User: The target is helix-destabilizing protein from Gammaproteobacteria.

Target sequence: MIRALVTGTLHNDPQARTSQNGKPFTTGKLKADATENGIVWVSLIGFQETGERLAALKAGQAISISGRAKLTAWLDKAGDPQAGLDVVIDELVTLRPKPKPKTEPAQAGFDDELTI

Starting nanobody, numbered sequentially: EVQLVESGGGVVQPGRSLRLSCAASGFTFSSYSMHWVRQAPGKGLEWIGNIDVGGSTNYNPSLKSLVTISRDDSTNTLYLQMNSLRAEDTAIYYCARPFEPYISFPLIDLLAYWGKGTLVTVSS

Computed backbone of the complex, before any changes:
């Protein structure tokens, strides 16, 4: 079993869903920056309370999740290797948005003060 | 519209083999893991196995010696080969697709679309 901890931003609004057995769950897609290797796309699956918390979120929110993970690999139409990561989340934390970076004094302009 | 149509069911004698097919349409078949599930009379759903986008298969441990799952992405067709059939293999057999592309977890609760099923009866 693989467990993963991933931080990223929600790519789209999570979708509340119902299985054929009437069991509620939520799916989402997390965009994670894998440093120099670019973006890693993570499929999120949440059941019960964790699924409800995921469903209350919106695209663009920053979250950290952990849970059991599965890696999938395939060749795309061009023959290039691709990978995906699926996580059934058992922990989810919303990250506090940073204050807007324009504490720039709307008036002082940018820099003027000429930065280096 | 997503459609899954199973075929190949029927009455077979114990010890024989049978291959079921599932014709898929209405979605990019090659982007989804595909699953087989069965339901014996008076019983709950039993997951048989799946085949991932990359072609890796996972099987229910109680069935792994009896079944082989394959896919043909060029014809959008999923297959279930069953060997050495027994009376307890009598069931309705369903193919199913997850809600999202590239989801590979073999969990029945993640299956969004199901076919109508094909009946297999193993009888003398």
């Amino acid at each position: 079993m693989i467990r993963a901890l991933v931080t990223g931003t929600l790519h789209n609004d999570p979708q509340a869903r119902t299985s054929q057995n009437g069991k509620p769950f939520t799916t989402g897609k997390l965009k994670a920056d894998a440093t120099e290797n670019g973006i890693v796309w993570v499929s999120l699956i949440g059941f019960q309370e964790t699924g409800e918390r995921l469903a209350a979120l919106k695209a663009g929110q920053a979250i950290s999740i952990s849970g059991r993970a599965k890696l999938t690999a395939w060749l795309d139409k061009a023959g290039d290797p691709q990978a995906g990561l699926d996580v059934v989340i058992d922990e989810l934390v919303t990250l506090r948005p940073k204050p807007k970076p324009k504490t720039e004094p709307a008036q002082a302009g940018f820099d003027d003060e000429l930065t280096i | 519209e997503v459609q899954l149509v199973e075929s190949g069911g029927g009455v077979v004698q114990p010890g024989r083999s049978l291959r079921l097919s599932c014709a898929a349409s209405g979605f990019t078949f090659s982007s989804y893991s595909m699953h087989w599930v069965r339901q014996a009379p008076g019983k709950g759903l039993e997951w048989i196995g799946n085949i991932d986008v990359g072609g890796s298969t996972n099987y229910n441990p109680s069935l792994k010696s009896l079944v082989t799952i394959s896919r043909d992405d060029s014809t959008n067709t999923l297959y279930l080969q069953m060997n050495s059939l027994r009376a307890e293999d009598t069931a309705i057999y369903y193919c199913a697709r997850p809600f999202e592309p590239y989801i590979s977890f073999p969990l029945i609760d993640l299956l969004a679309y199901w076919g109508k099923g094909t009946l297999v009866t193993v009888s003398s």

Expert: Every structure and every verdict on binding here is computed, not measured.

User: What happens with aspartate in place of the binder's Glu100 and asparagine in place of Ser104?

Expert: The modelled interface deteriorates, so the start remains the running best. In CDR3, Glu100 forms a salt bridge with target Arg17 and a hydrogen bond to Thr27, while Ser104 hydrogen-bonds to target Lys70, Thr72 and Asp86. The variant cannot be placed reliably. Aspartate may be too short, or asparagine too bulky.

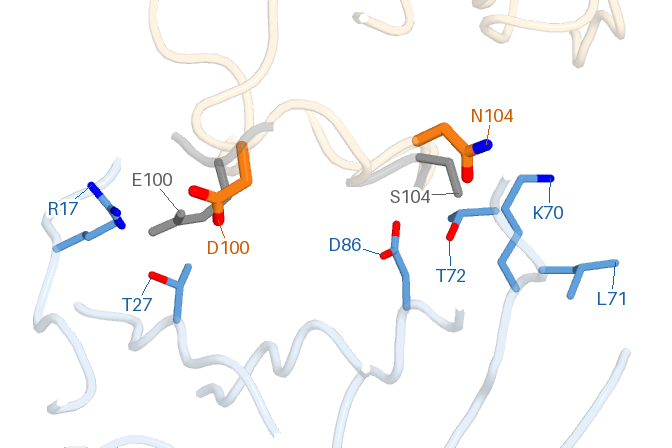
Aspartate in place of Glu100 and asparagine in place of Ser104, old side chains gray and new orange, with target Arg17, Thr27, Lys70, Thr72 and Asp86 in blue. Here and below, any dashes link polar atoms that lie close in one sampled model; a bond that most other predictions lack is treated as absent in the text.

User: And tyrosine in place of Phe99, with serine in place of Leu111?

Expert: That pair scores far below the start. Phe99 rests against target Arg17 and Phe25, whereas Leu111, also in CDR3, has no consistent target partner. The new binding geometry is uncertain. The added hydroxyl might fit poorly, or the loop might need leucine for internal support.

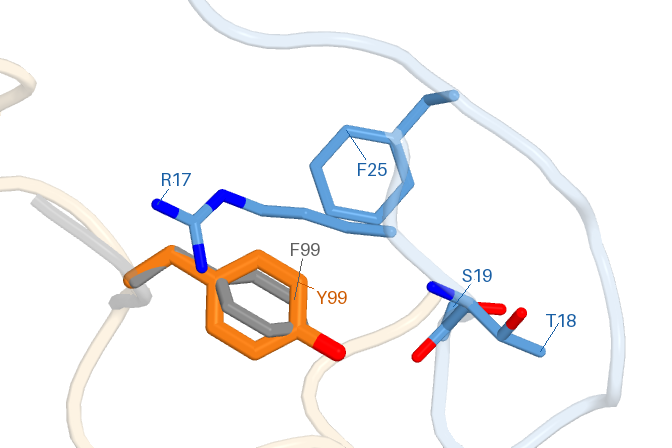
Tyrosine in place of Phe99, overlaid on the earlier pose, with target Arg17 and Phe25.

User: What about tryptophan in place of Gly54 and asparagine in place of Ile103?

Expert: This is expected to be a weaker binder. Gly54 in CDR2 grazes target Ala73 and Trp74, and Ile103 in CDR3 lies against target Ser43. No dependable arrangement emerges afterward, so crowding by tryptophan and loss of isoleucine's packing are both possible causes.

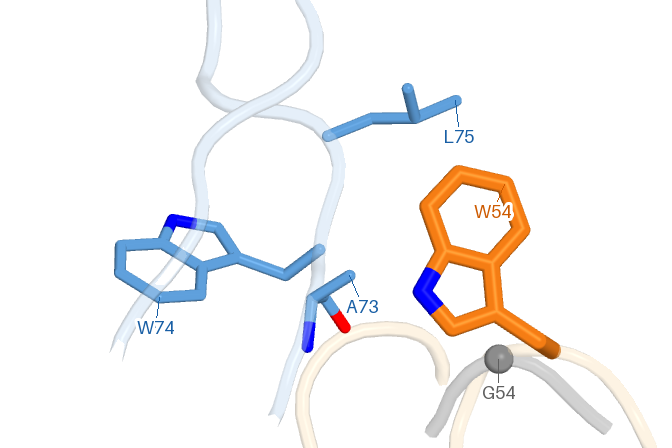
Tryptophan in place of Gly54, with target Ala73, Trp74 and Leu75.

User: How does tyrosine in place of Leu110 fare?

Expert: It is predicted to destabilize the complex. This CDR3 leucine nestles against the target's hydrophobic Phe25 and Ile45. Where tyrosine would sit is unclear, but its larger, polar-tipped ring may suit that patch less well.

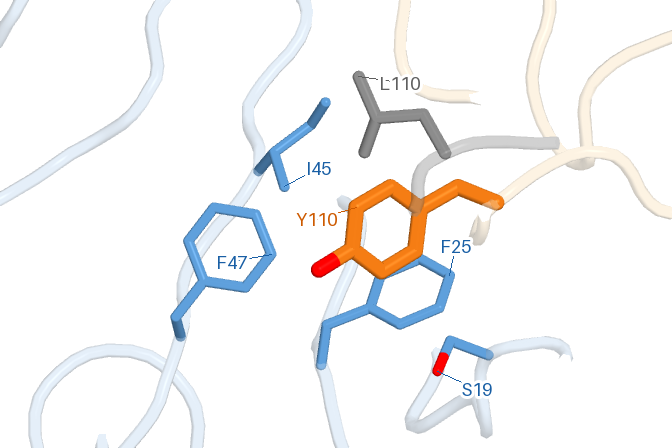
Tyrosine in place of Leu110, with target Phe25, Ile45 and Phe47.

User: And tryptophan in place of Phe99?

Expert: It scores about level with the start and is not kept. Tryptophan lies against target Arg17 and Phe25 just as phenylalanine does, suggesting that a larger ring fits but adds little.

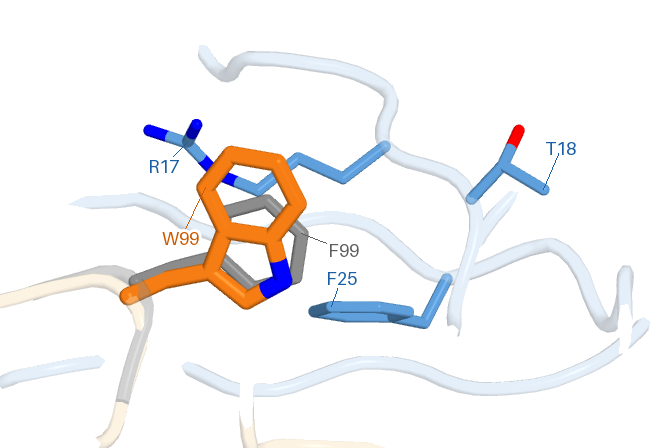
Tryptophan in place of Phe99, with target Arg17, Thr18 and Phe25.

User: What does valine in place of Glu100 do?

Expert: The modelled interface deteriorates sharply, leaving no trustworthy pose. Valine's nonpolar side chain can supply neither the salt bridge to target Arg17 nor the hydrogen bond to Thr27. This single edit suggests that glutamate's carboxylate matters, and the aspartate round hints that its reach does too.

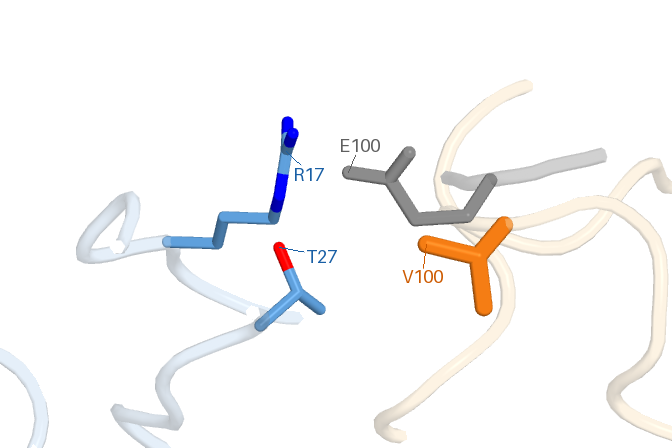
Valine in place of Glu100, superimposed on the earlier pose, with target Arg17 and Thr27.

User: What about threonine in place of Gly54 and tyrosine in place of Phe105?

Expert: The modelled interface improves greatly, and both edits enter the running best. Phe105 in CDR3 lies across target Arg68, Ala69, Lys70, Asp86, Val87 and Val88. Tyrosine gives up Arg68 and Val87 but adds target Ile45 and a backbone hydrogen bond to Asp86. Thr54 only brushes target Ala73 and Pro81.

Elsewhere, binder Val53 and Tyr102 gain contact with target Leu75, and Tyr102 adds a backbone hydrogen bond to target Thr72. Target Lys70 loses its salt bridge with binder Asp52 and its packing against binder Ser104. The loops seem to resettle, and neither edit can take sole credit.

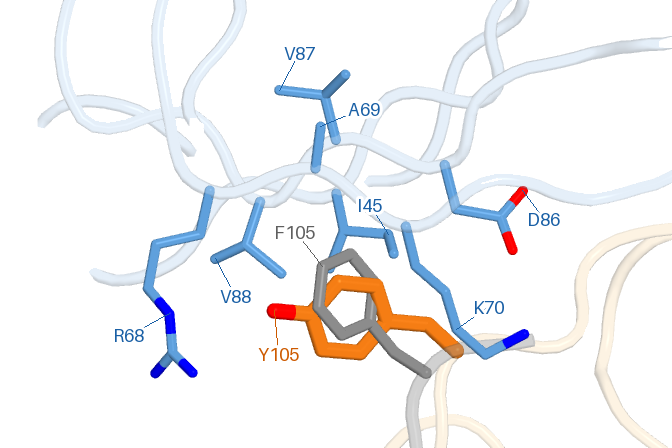
Tyrosine in place of Phe105, with target Ile45, Ala69, Lys70, Asp86 and Val88.

User: And serine in place of Pro101?

Expert: The result is expected to be a much weaker binder than the running best. Pro101 only skims target Lys29, and serine finds no lasting partner. Yet binder Tyr102 loses its packing against target Leu75, and binder Ser104 its hydrogen bond to target Thr72. Proline's rigidity probably holds these CDR3 neighbours in position.

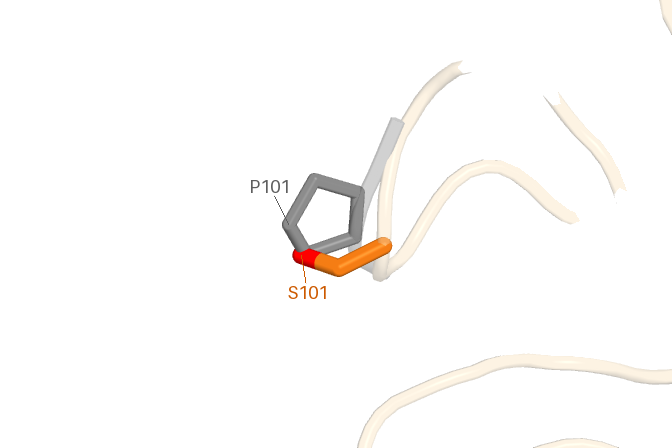
Serine in place of Pro101, with no target residue near enough to draw.

User: How about aspartate in place of both Tyr102 and Ser104?

Expert: Together they are predicted to destabilize the complex severely. Tyr102 leans on target Trp74 and Leu75, while Ser104 hydrogen-bonds to target Lys70, Thr72 and Asp86. The variant's placement is unresolved. Losing the ring could be costly, as could putting a negative charge beside Asp86.

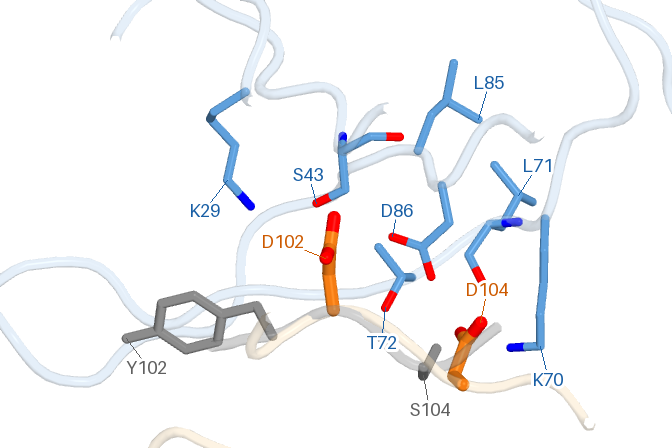
Aspartate in place of Tyr102 and Ser104, overlaid on the earlier pose, with target Lys70, Thr72 and Asp86.

User: And aspartate in place of Asn58?

Expert: This scores above the running best and is carried forward. Before and after, this CDR2 residue makes only glancing contact with target Lys70, so the contacts do not explain the gain. Attraction between the new negative charge and the lysine is plausible, though no salt bridge appears.

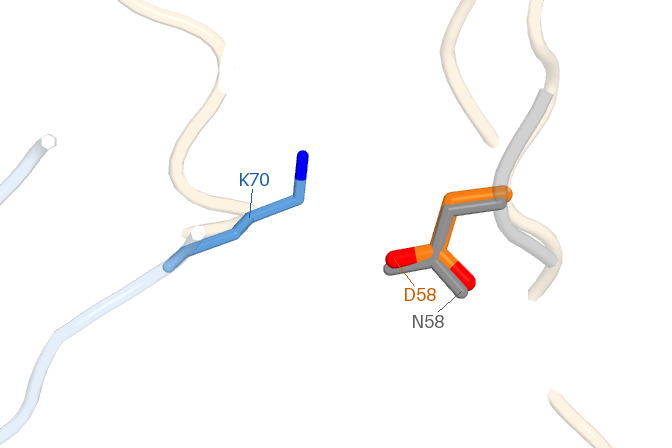
Aspartate in place of Asn58, with target Lys70.

User: What comes of histidine in place of Tyr105?

Expert: A much weaker binder is expected. Tyrosine spans target Ile45, Ala69, Lys70, Asp86 and Val88, whereas the histidine variant has no well-defined fit. A smaller, more polar ring probably cannot cover that broad surface as tyrosine or phenylalanine does.

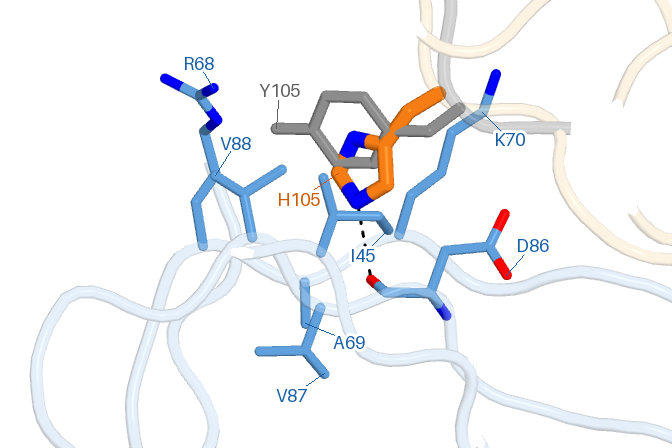
Histidine in place of Tyr105, with target Ile45, Lys70, Asp86 and Val88.

User: And histidine in place of Ile103?

Expert: It scores far below the running best. There, Ile103 fits against target Ser43 and Ile45, but with histidine the complex cannot be modelled with confidence. The site seems to prefer a branched hydrocarbon to a polar group, consistent with the earlier round that put asparagine here.

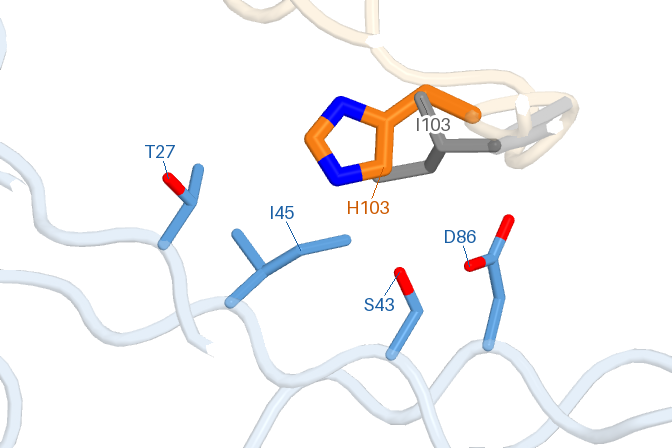
Histidine in place of Ile103, with target Ser43 and Ile45.

User: What about glutamine in place of Ser30 and tryptophan in place of Tyr102?

Expert: The modelled interface deteriorates. Position 30 in CDR1 grazes target Leu75 either way. Tryptophan keeps the contact with target Trp74 and the backbone hydrogen bond to Thr72, and reaches target Lys29 and Trp41. However, it loses tyrosine's packing against Leu75 and the hydrogen bond to that residue's backbone. This may explain the decline, though neither edit is tested alone.

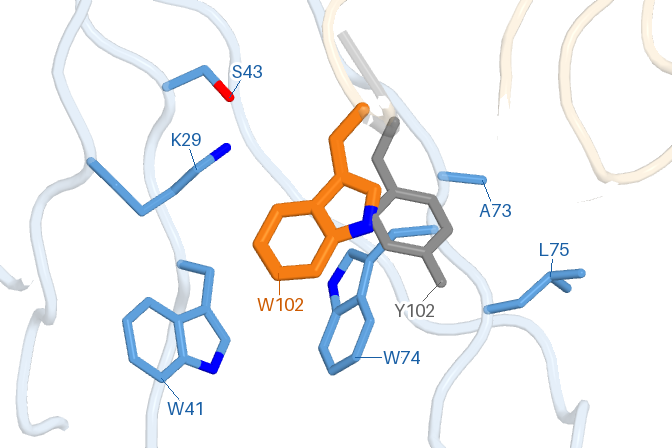
Tryptophan in place of Tyr102, with target Lys29, Trp41, Trp74 and Leu75.

User: How do alanine in place of Tyr105 and arginine in place of Asp109 fare?

Expert: They are predicted to destabilize the complex greatly, and no credible pose remains. Asp109 in CDR3 meets target Ser19 and Phe47 and forms a salt bridge with Lys23. Arginine could repel that lysine, while alanine removes the broad ring of binder Tyr105. Either or both may be responsible.

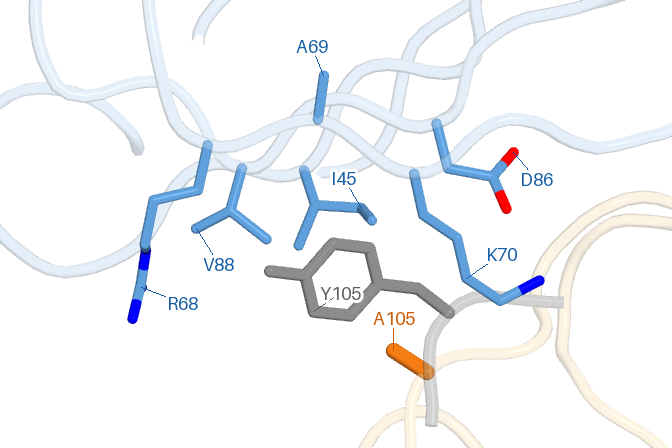
Alanine in place of Tyr105, set onto the earlier pose, with target Ile45, Lys70, Asp86 and Val88.

User: And arginine in place of Ser30, with histidine in place of Phe99?

Expert: This is expected to be a stronger binder, and it becomes the running best. Arg30 keeps the light contact with target Leu75 and also brushes Gly79. His99 rests against target Arg17 and Phe25, as phenylalanine does. Such small differences neither explain the gain nor show which edit supplies it.

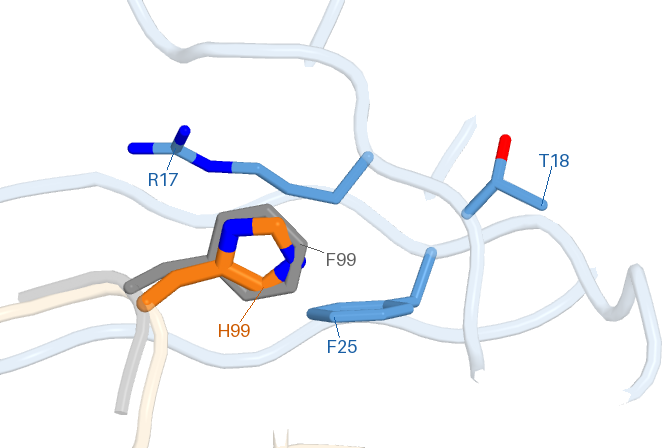
Histidine in place of Phe99, with target Arg17, Thr18 and Phe25.

User: What about isoleucine in place of Tyr102 and glutamine in place of Leu110?

Expert: The variant scores far below the running best, and its binding mode is uncertain. Isoleucine lacks the ring and hydroxyl that tyrosine presents to target Trp74 and Leu75. Glutamine puts a polar amide where leucine meets target Phe25 and Ile45. Both changes plausibly hurt.

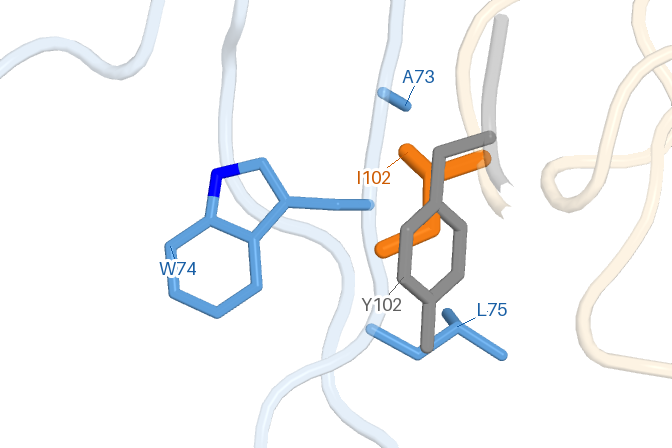
Isoleucine in place of Tyr102, overlaid on the earlier pose, with target Ala73, Trp74 and Leu75.

User: Which design ranks highest overall?

Expert: The one carrying Arg30, Thr54, Asp58, His99 and Tyr105. It scores far above the start, and its interface is predicted with confidence.

Its sequence: EVQLVESGGGVVQPGRSLRLSCAASGFTFRSYSMHWVRQAPGKGLEWIGNIDVTGSTDYNPSLKSLVTISRDDSTNTLYLQMNSLRAEDTAIYYCARPHEPYISYPLIDLLAYWGKGTLVTVSS

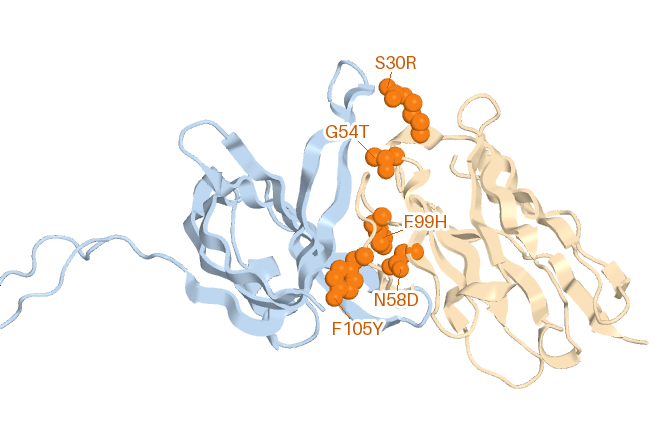
The whole final complex, target pale blue and binder pale orange, with side chains that differ from the start as orange spheres.

User: What does this target want from a binder?

Expert: The predictions favor an interface carried mainly by CDR3. They prefer a large aromatic ring at 105, with tyrosine in the best design, and tyrosine at 102 against target Trp74 and Leu75. Branched hydrophobic side chains suit 103 and 110, beside target Ile45. Position 99 accommodates phenylalanine, tryptophan or histidine.

The favored designs keep Glu100 and Asp109 opposite target Arg17 and Lys23, a small hydrogen-bonding serine at 104, and Pro101, probably for loop shape. Binder Val53, Leu107 and Trp114 add packing against target Leu75, Phe47 and Gln20, respectively. At the edge, aspartate is favored at 58, while Arg30 and Thr54 have support only from paired edits.

The predictions argue against valine at 100, serine at 101, histidine at 103 or 105, and tyrosine at 110. With less certainty, because the edits come in pairs, they also discourage shortening Glu100, reversing the charge at 109, combining tyrosine at 99 with serine at 111, and replacing Tyr102 or Ser104.